A nanobody against a CRM domain-containing protein

We start with a nanobody that sits against a largely helical surface of its target, a CRM domain-containing protein from Desulfurococcaceae. Nothing here is measured at the bench: structures and binding effects alike are computational predictions.

The target sequence: MRKKERKVGEVLSEPARVRLGKNGINENVLNEIKRHLDEEKIIKVKVLKSLIKMGYEVNQVAEEVASALNAEIIDVRGHTFTLRSKPKRS

The starting binder: QVQLQESGGGLVQAGGSLRLSCAASGRISNLVSMGWYRQAPGKERELVATIFAAGSTNYADSVRGRFTIARDNAKNTVYLQMNSLNPEDTAVYYCNALQYDETTLRFKTYWGQGTQVTVSS

Residues are numbered sequentially along each chain, not by an antibody scheme. In the binder's CDR3, Leu98, Tyr100, Arg106, Phe107 and Thr109 meet the target between Ile25 and Lys34, with Phe107 also reaching Ala68 and Leu69. CDR2 faces the helix carrying target Gln60 and Glu64, while CDR1 and the framework add further contacts. Each design makes one edit to the best binder so far, which we'll call the template.

Here we examine Phe107 to Arg, in CDR3. Predicted binding is greatly diminished. The phenylalanine lies against target Glu27, Leu30, Asn31, Ala68 and Leu69, whereas the arginine variant cannot be placed reliably on the target. A charged group probably suits this partly nonpolar patch poorly.

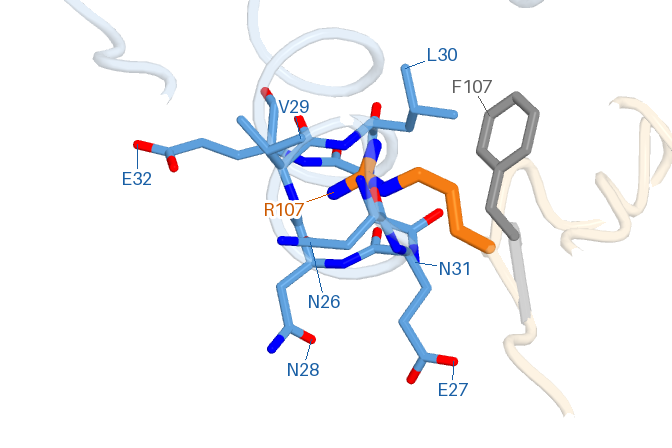
Phe107 to Arg, overlaid on the template's pose near target Glu27, Leu30 and Asn31, with the old side chain gray, the new one orange and target residues blue. Here and below, any dashes link polar atoms that lie close in one sampled model; the discussion ignores those that don't recur across predictions.

The predicted affinity conferred by Leu98 to Trp, also in CDR3, falls far below the template's. Both side chains touch target Ile25, Asn26, Glu27 and Leu30. Elsewhere, binder Ser56 gains contact with target Glu64, but the framework's salt bridge to target Lys22 goes, along with contacts to Tyr56 and Gln60. The bulky ring may shift the whole binder.

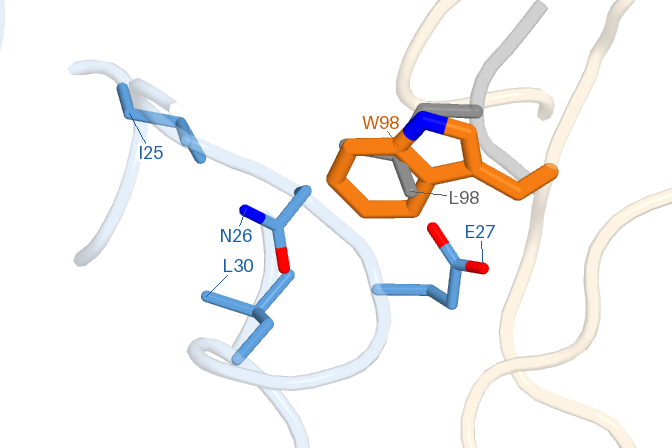
Leu98 to Trp, beside target Ile25, Asn26, Glu27 and Leu30.

If we edit CDR3's Thr109 to Val, the binder is expected to bind less strongly. Valine has nearly the same shape and keeps the backbone hydrogen bond to target Glu27, but it has no hydroxyl for the side-chain bond. That is the likely cost, though binder Leu98 also loses touch with target Ile25.

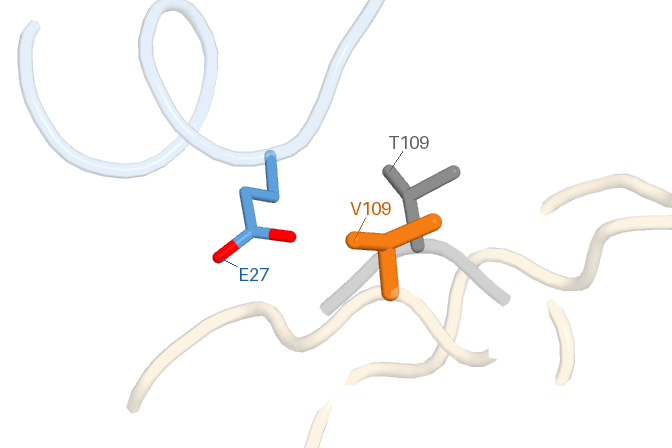
Thr109 to Val, beside target Glu27.

Here's what Arg106 to Asn does in CDR3: it leaves predicted affinity about the same. Either residue rests against target Asn31, so the positive charge seems dispensable. Binder Thr57 loses its backbone hydrogen bond to target Gln60 at no evident cost. We keep the starting template.

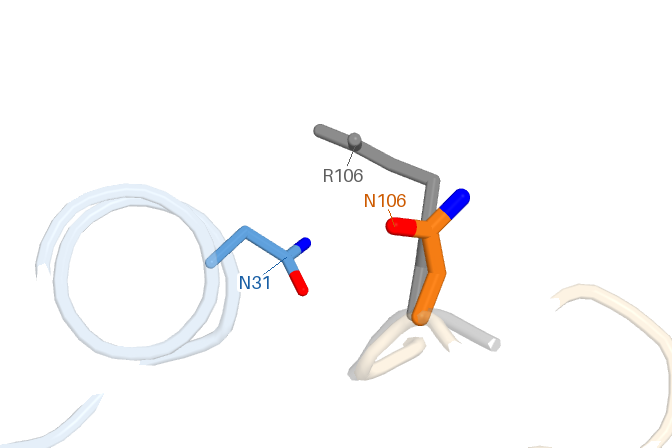
Arg106 to Asn, beside target Asn31.

Now we examine Phe107 to Ile. Modelled binding is diminished. Isoleucine keeps most of the ring's contacts and the backbone hydrogen bond to target Asn31, but no longer reaches Ala68. Binder Leu98 also comes away from target Ile25 and Leu30. Being hydrophobic is apparently not enough, and the broad ring may fill this space better.

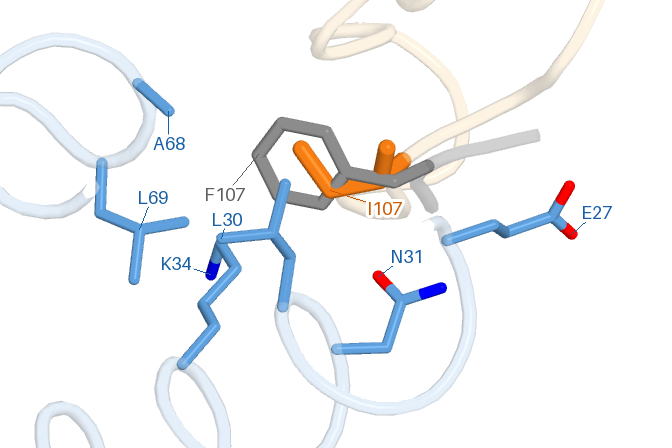
Phe107 to Ile, among target Glu27, Leu30, Asn31, Lys34, Ala68 and Leu69.

The computed affinity conferred by Phe52 to Tyr, in CDR2, exceeds that of the template. Both rings lie against target Ile25 and Glu64, so the contacts alone don't explain the gain. The added hydroxyl may suit the partly polar surroundings. This design becomes the template.

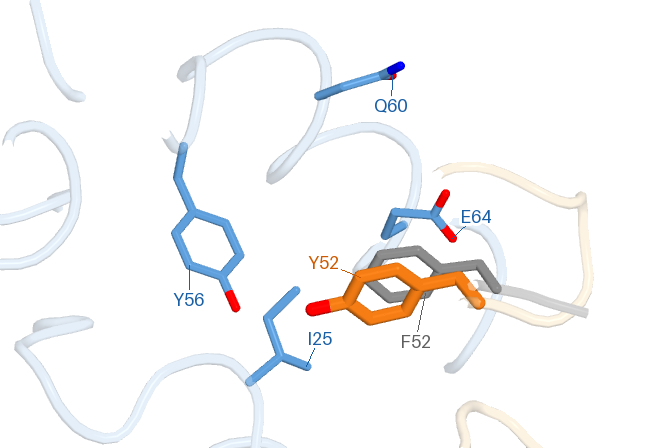
Phe52 to Tyr, with target Ile25, Tyr56, Gln60 and Glu64.

If we edit Ser56 to Thr in the same loop, the binder is predicted to bind more strongly. Threonine keeps serine's hydrogen bond to target Glu64 and now nestles against both Gln60 and Glu64. The backbones of binder Thr56 and Ala54 also gain hydrogen bonds to Glu64. The extra methyl group plausibly adds surface and steadies the loop around the carboxylate. Thr56 joins Tyr52 in the template.

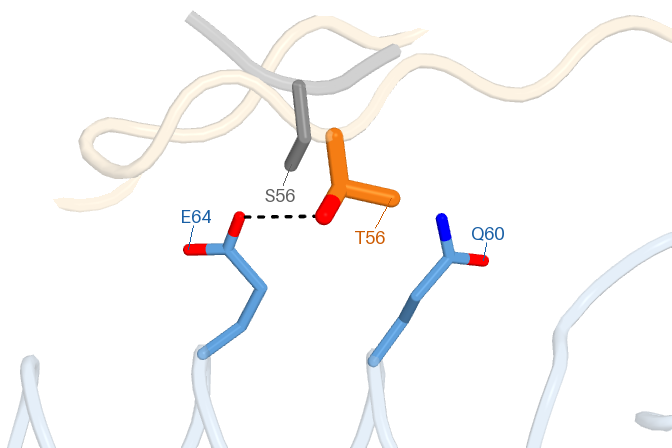
Ser56 to Thr, beside target Gln60 and Glu64.

Here's what Phe107 to Pro does: it sharply lowers predicted affinity. No dependable bound arrangement emerges, so we can only infer the reason. Proline removes the aromatic ring from target Leu30, Ala68 and Leu69, and it constrains a backbone that had been hydrogen bonded to Asn31.

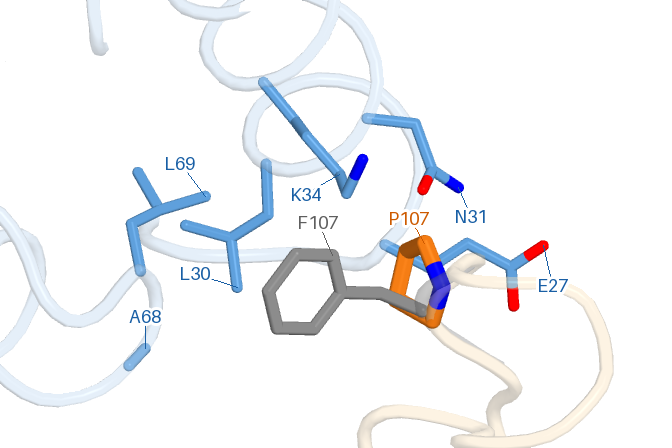
Phe107 to Pro, overlaid on the template's pose near target Leu30, Asn31, Ala68 and Leu69.

Next we examine Tyr100 to Asp, in CDR3. Computed binding is greatly diminished. Tyrosine lies against target Lys34, and you might expect aspartate to pair with that lysine, but it merely grazes Ala68. Binder Ala54 and Thr56 lose their backbone bonds to target Glu64, and new contacts from binder Leu47 and Leu105 don't compensate. A broad ring seems more useful here than an opposite charge.

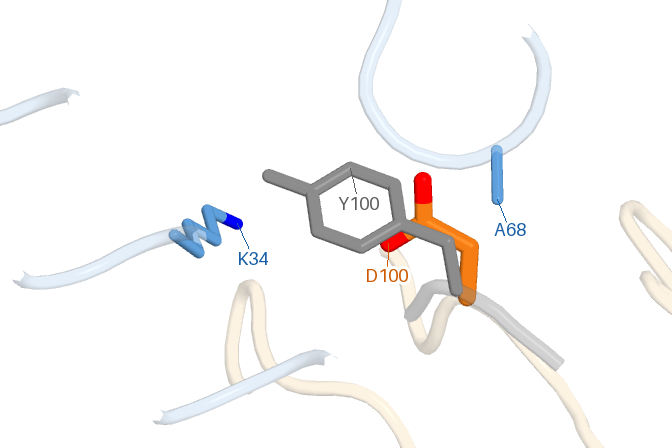
Tyr100 to Asp, with target Lys34 and Ala68.

The predicted affinity conferred by Gly55 to Leu, in CDR2, trails that of the template. Glycine only brushes target Glu64, and leucine finds no lasting partner. Its neighbours Ala54 and Thr56 lose their backbone hydrogen bonds to Glu64, which suggests that the loop's shape is disturbed.

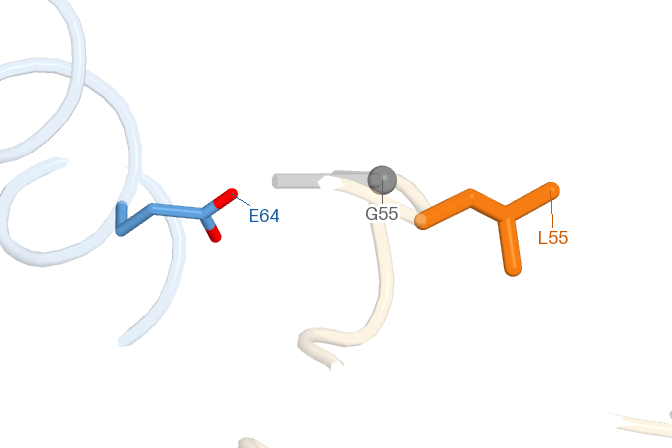
Gly55 to Leu, near target Glu64.

If we edit Gly55 to Glu, the binder is expected to bind less strongly. Glutamate makes no stable contact either, and the same neighbouring bonds disappear. Repulsion from target Glu64 could contribute, but it wouldn't explain the leucine result. More likely, this turn needs a backbone geometry that glycine adopts most easily.

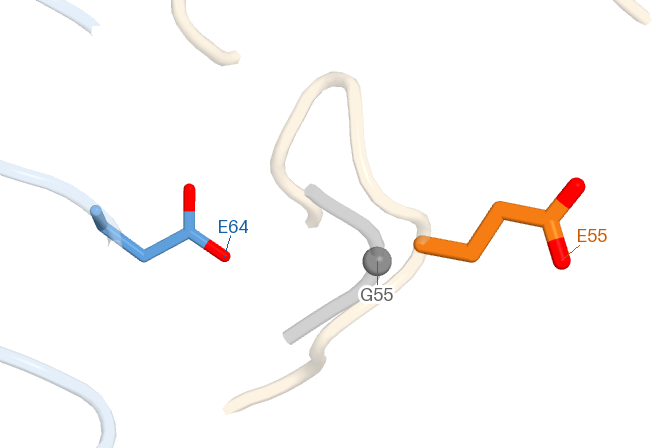
Gly55 to Glu, near target Glu64.

Here's what Ala54 to Asn does, one position back: it lowers modelled affinity. Asparagine offers target Glu64 a side-chain hydrogen bond, but the backbone bonds from binder positions 54 and 56 are lost. A bond from a mobile side chain seems a poor exchange for that backbone grip.

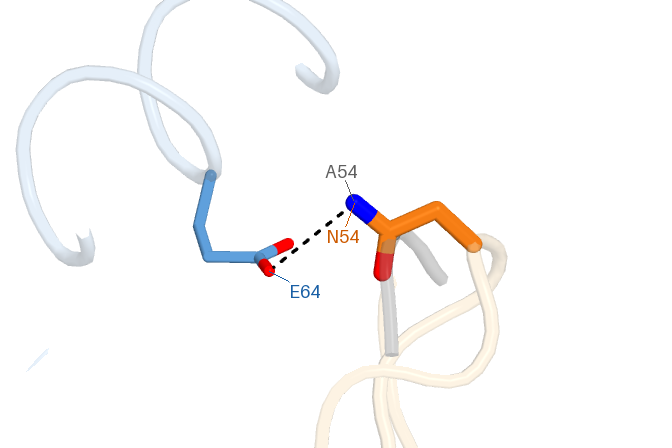
Ala54 to Asn, beside target Glu64.

Here we examine Leu105 to Gly, in CDR3. Predicted binding is essentially unaffected. Both residues make only glancing contact with target Lys34, so the leucine side chain probably contributes little. The template stays as it is.

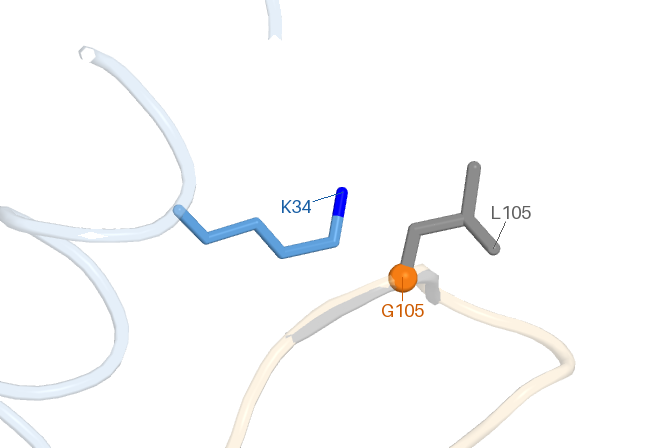
Leu105 to Gly, near target Lys34.

The computed affinity conferred by Thr109 to Leu trails the template's by a wide margin. Leucine touches target Glu27 but makes neither the side-chain nor the backbone hydrogen bond, and binder Ala54 loses its bond to target Glu64. Valine, which keeps the backbone bond, carries a smaller penalty, so both bonds to Glu27 probably matter.

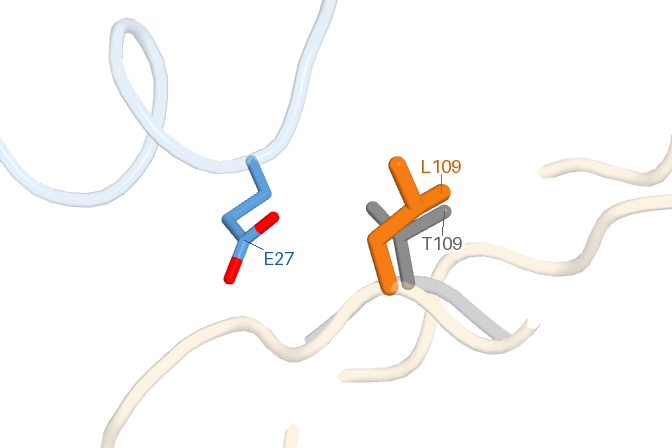
Thr109 to Leu, beside target Glu27.

If we edit the adjacent Lys108 to Ile, the binder is predicted to bind about as strongly. Both residues only skim target Glu27. CDR2 loses some of its hold on target Glu64, while binder Leu47 and Asn58 gain contacts with target Met54 and Gly55, respectively. These shifts may offset each other, and the edit is not carried forward.

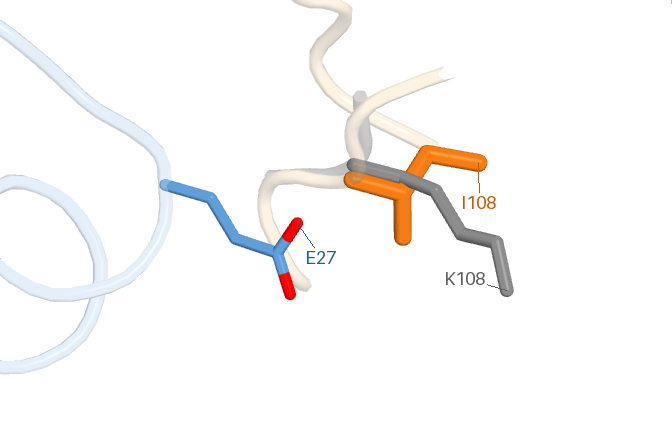
Lys108 to Ile, near target Glu27.

Here's what Ala54 to Leu does: it raises predicted affinity. Leucine keeps alanine's backbone hydrogen bond to target Glu64 and extends along the helix against Glu63, Glu64 and Ser67. Binder Ala53 gains a backbone bond to Glu64 too. Even polar residues offer carbon surface, and leucine appears to use it while preserving the backbone grip that asparagine disturbs. Leu54 enters the template.

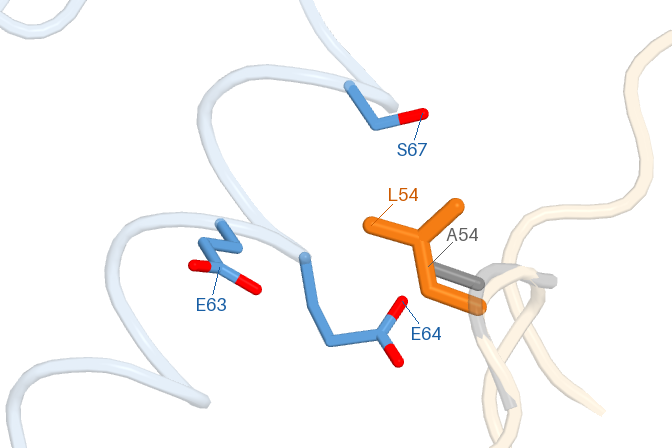
Ala54 to Leu, with target Glu63, Glu64 and Ser67.

Now we examine Tyr52 to Thr. Modelled binding is greatly diminished. In this template, the tyrosine touches target Ile25, Tyr56 and Glu64, and hydrogen bonds to Tyr56. Threonine bonds to Glu64 but reaches neither of the others, and binder Ala53 and Leu54 lose their backbone bonds to it. A hydroxyl apparently cannot substitute for the ring's size and reach.

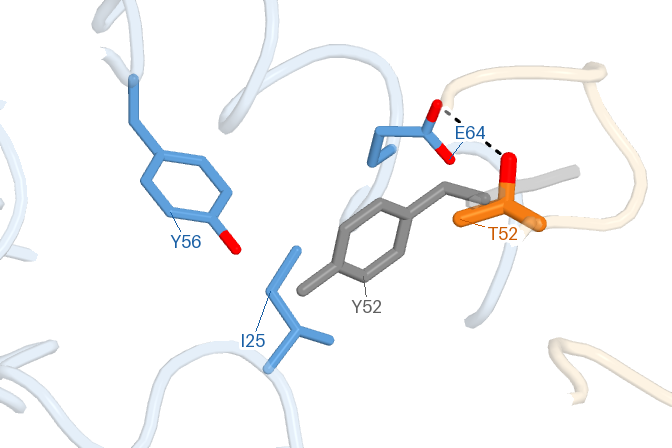
Tyr52 to Thr, with target Ile25, Tyr56 and Glu64.

The predicted affinity conferred by Arg106 to Phe roughly equals that of the template. Phenylalanine leans on target Asn31, just as arginine and asparagine do, so this contact seems indifferent to side-chain chemistry. The template keeps its arginine.

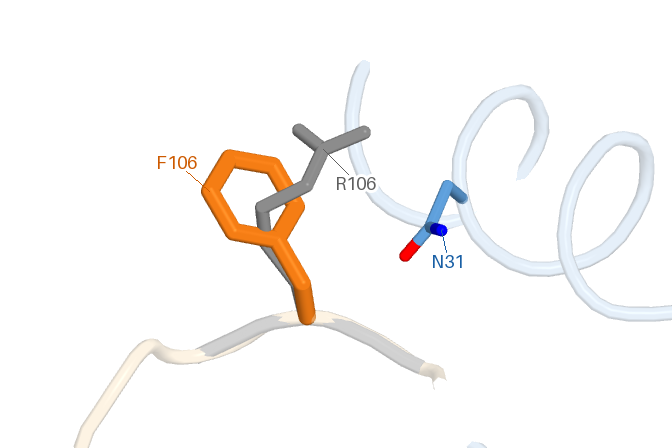
Arg106 to Phe, beside target Asn31.

The best design overall therefore carries Phe52 to Tyr, Ala54 to Leu and Ser56 to Thr, all in CDR2. Its predicted binding is far better than the starting design's, and its interface is modelled with confidence.

Its sequence: QVQLQESGGGLVQAGGSLRLSCAASGRISNLVSMGWYRQAPGKERELVATIYALGTTNYADSVRGRFTIARDNAKNTVYLQMNSLNPEDTAVYYCNALQYDETTLRFKTYWGQGTQVTVSS

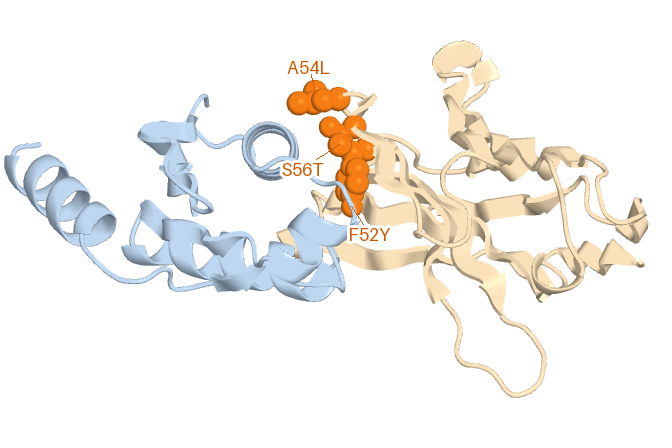
The whole final complex, with the target pale blue, the binder pale orange, and the edited side chains Tyr52, Leu54 and Thr56 as orange spheres.

So what does this target want from a binder? In CDR3, the predictions favor phenylalanine at 107 against target Leu30, Ala68 and Leu69, tyrosine at 100 against Lys34, and threonine at 109 for its hydrogen bonds to Glu27. Binder position 98 prefers leucine to the much larger tryptophan. Positions 105, 106 and 108 tolerate the substitutions tried, without gaining from them.

In CDR2, the predictions favor a loop whose backbone wraps target Glu64 in hydrogen bonds. That means tyrosine at 52, a nonpolar leucine at 54, glycine at 55, and threonine at 56, with both its hydroxyl and its methyl group. They argue against replacing the aromatic rings at 52, 100 and 107, removing the hydroxyl at 109, adding a side chain at 55, or gaining a side-chain hydrogen bond at the expense of the backbone's hold on Glu64.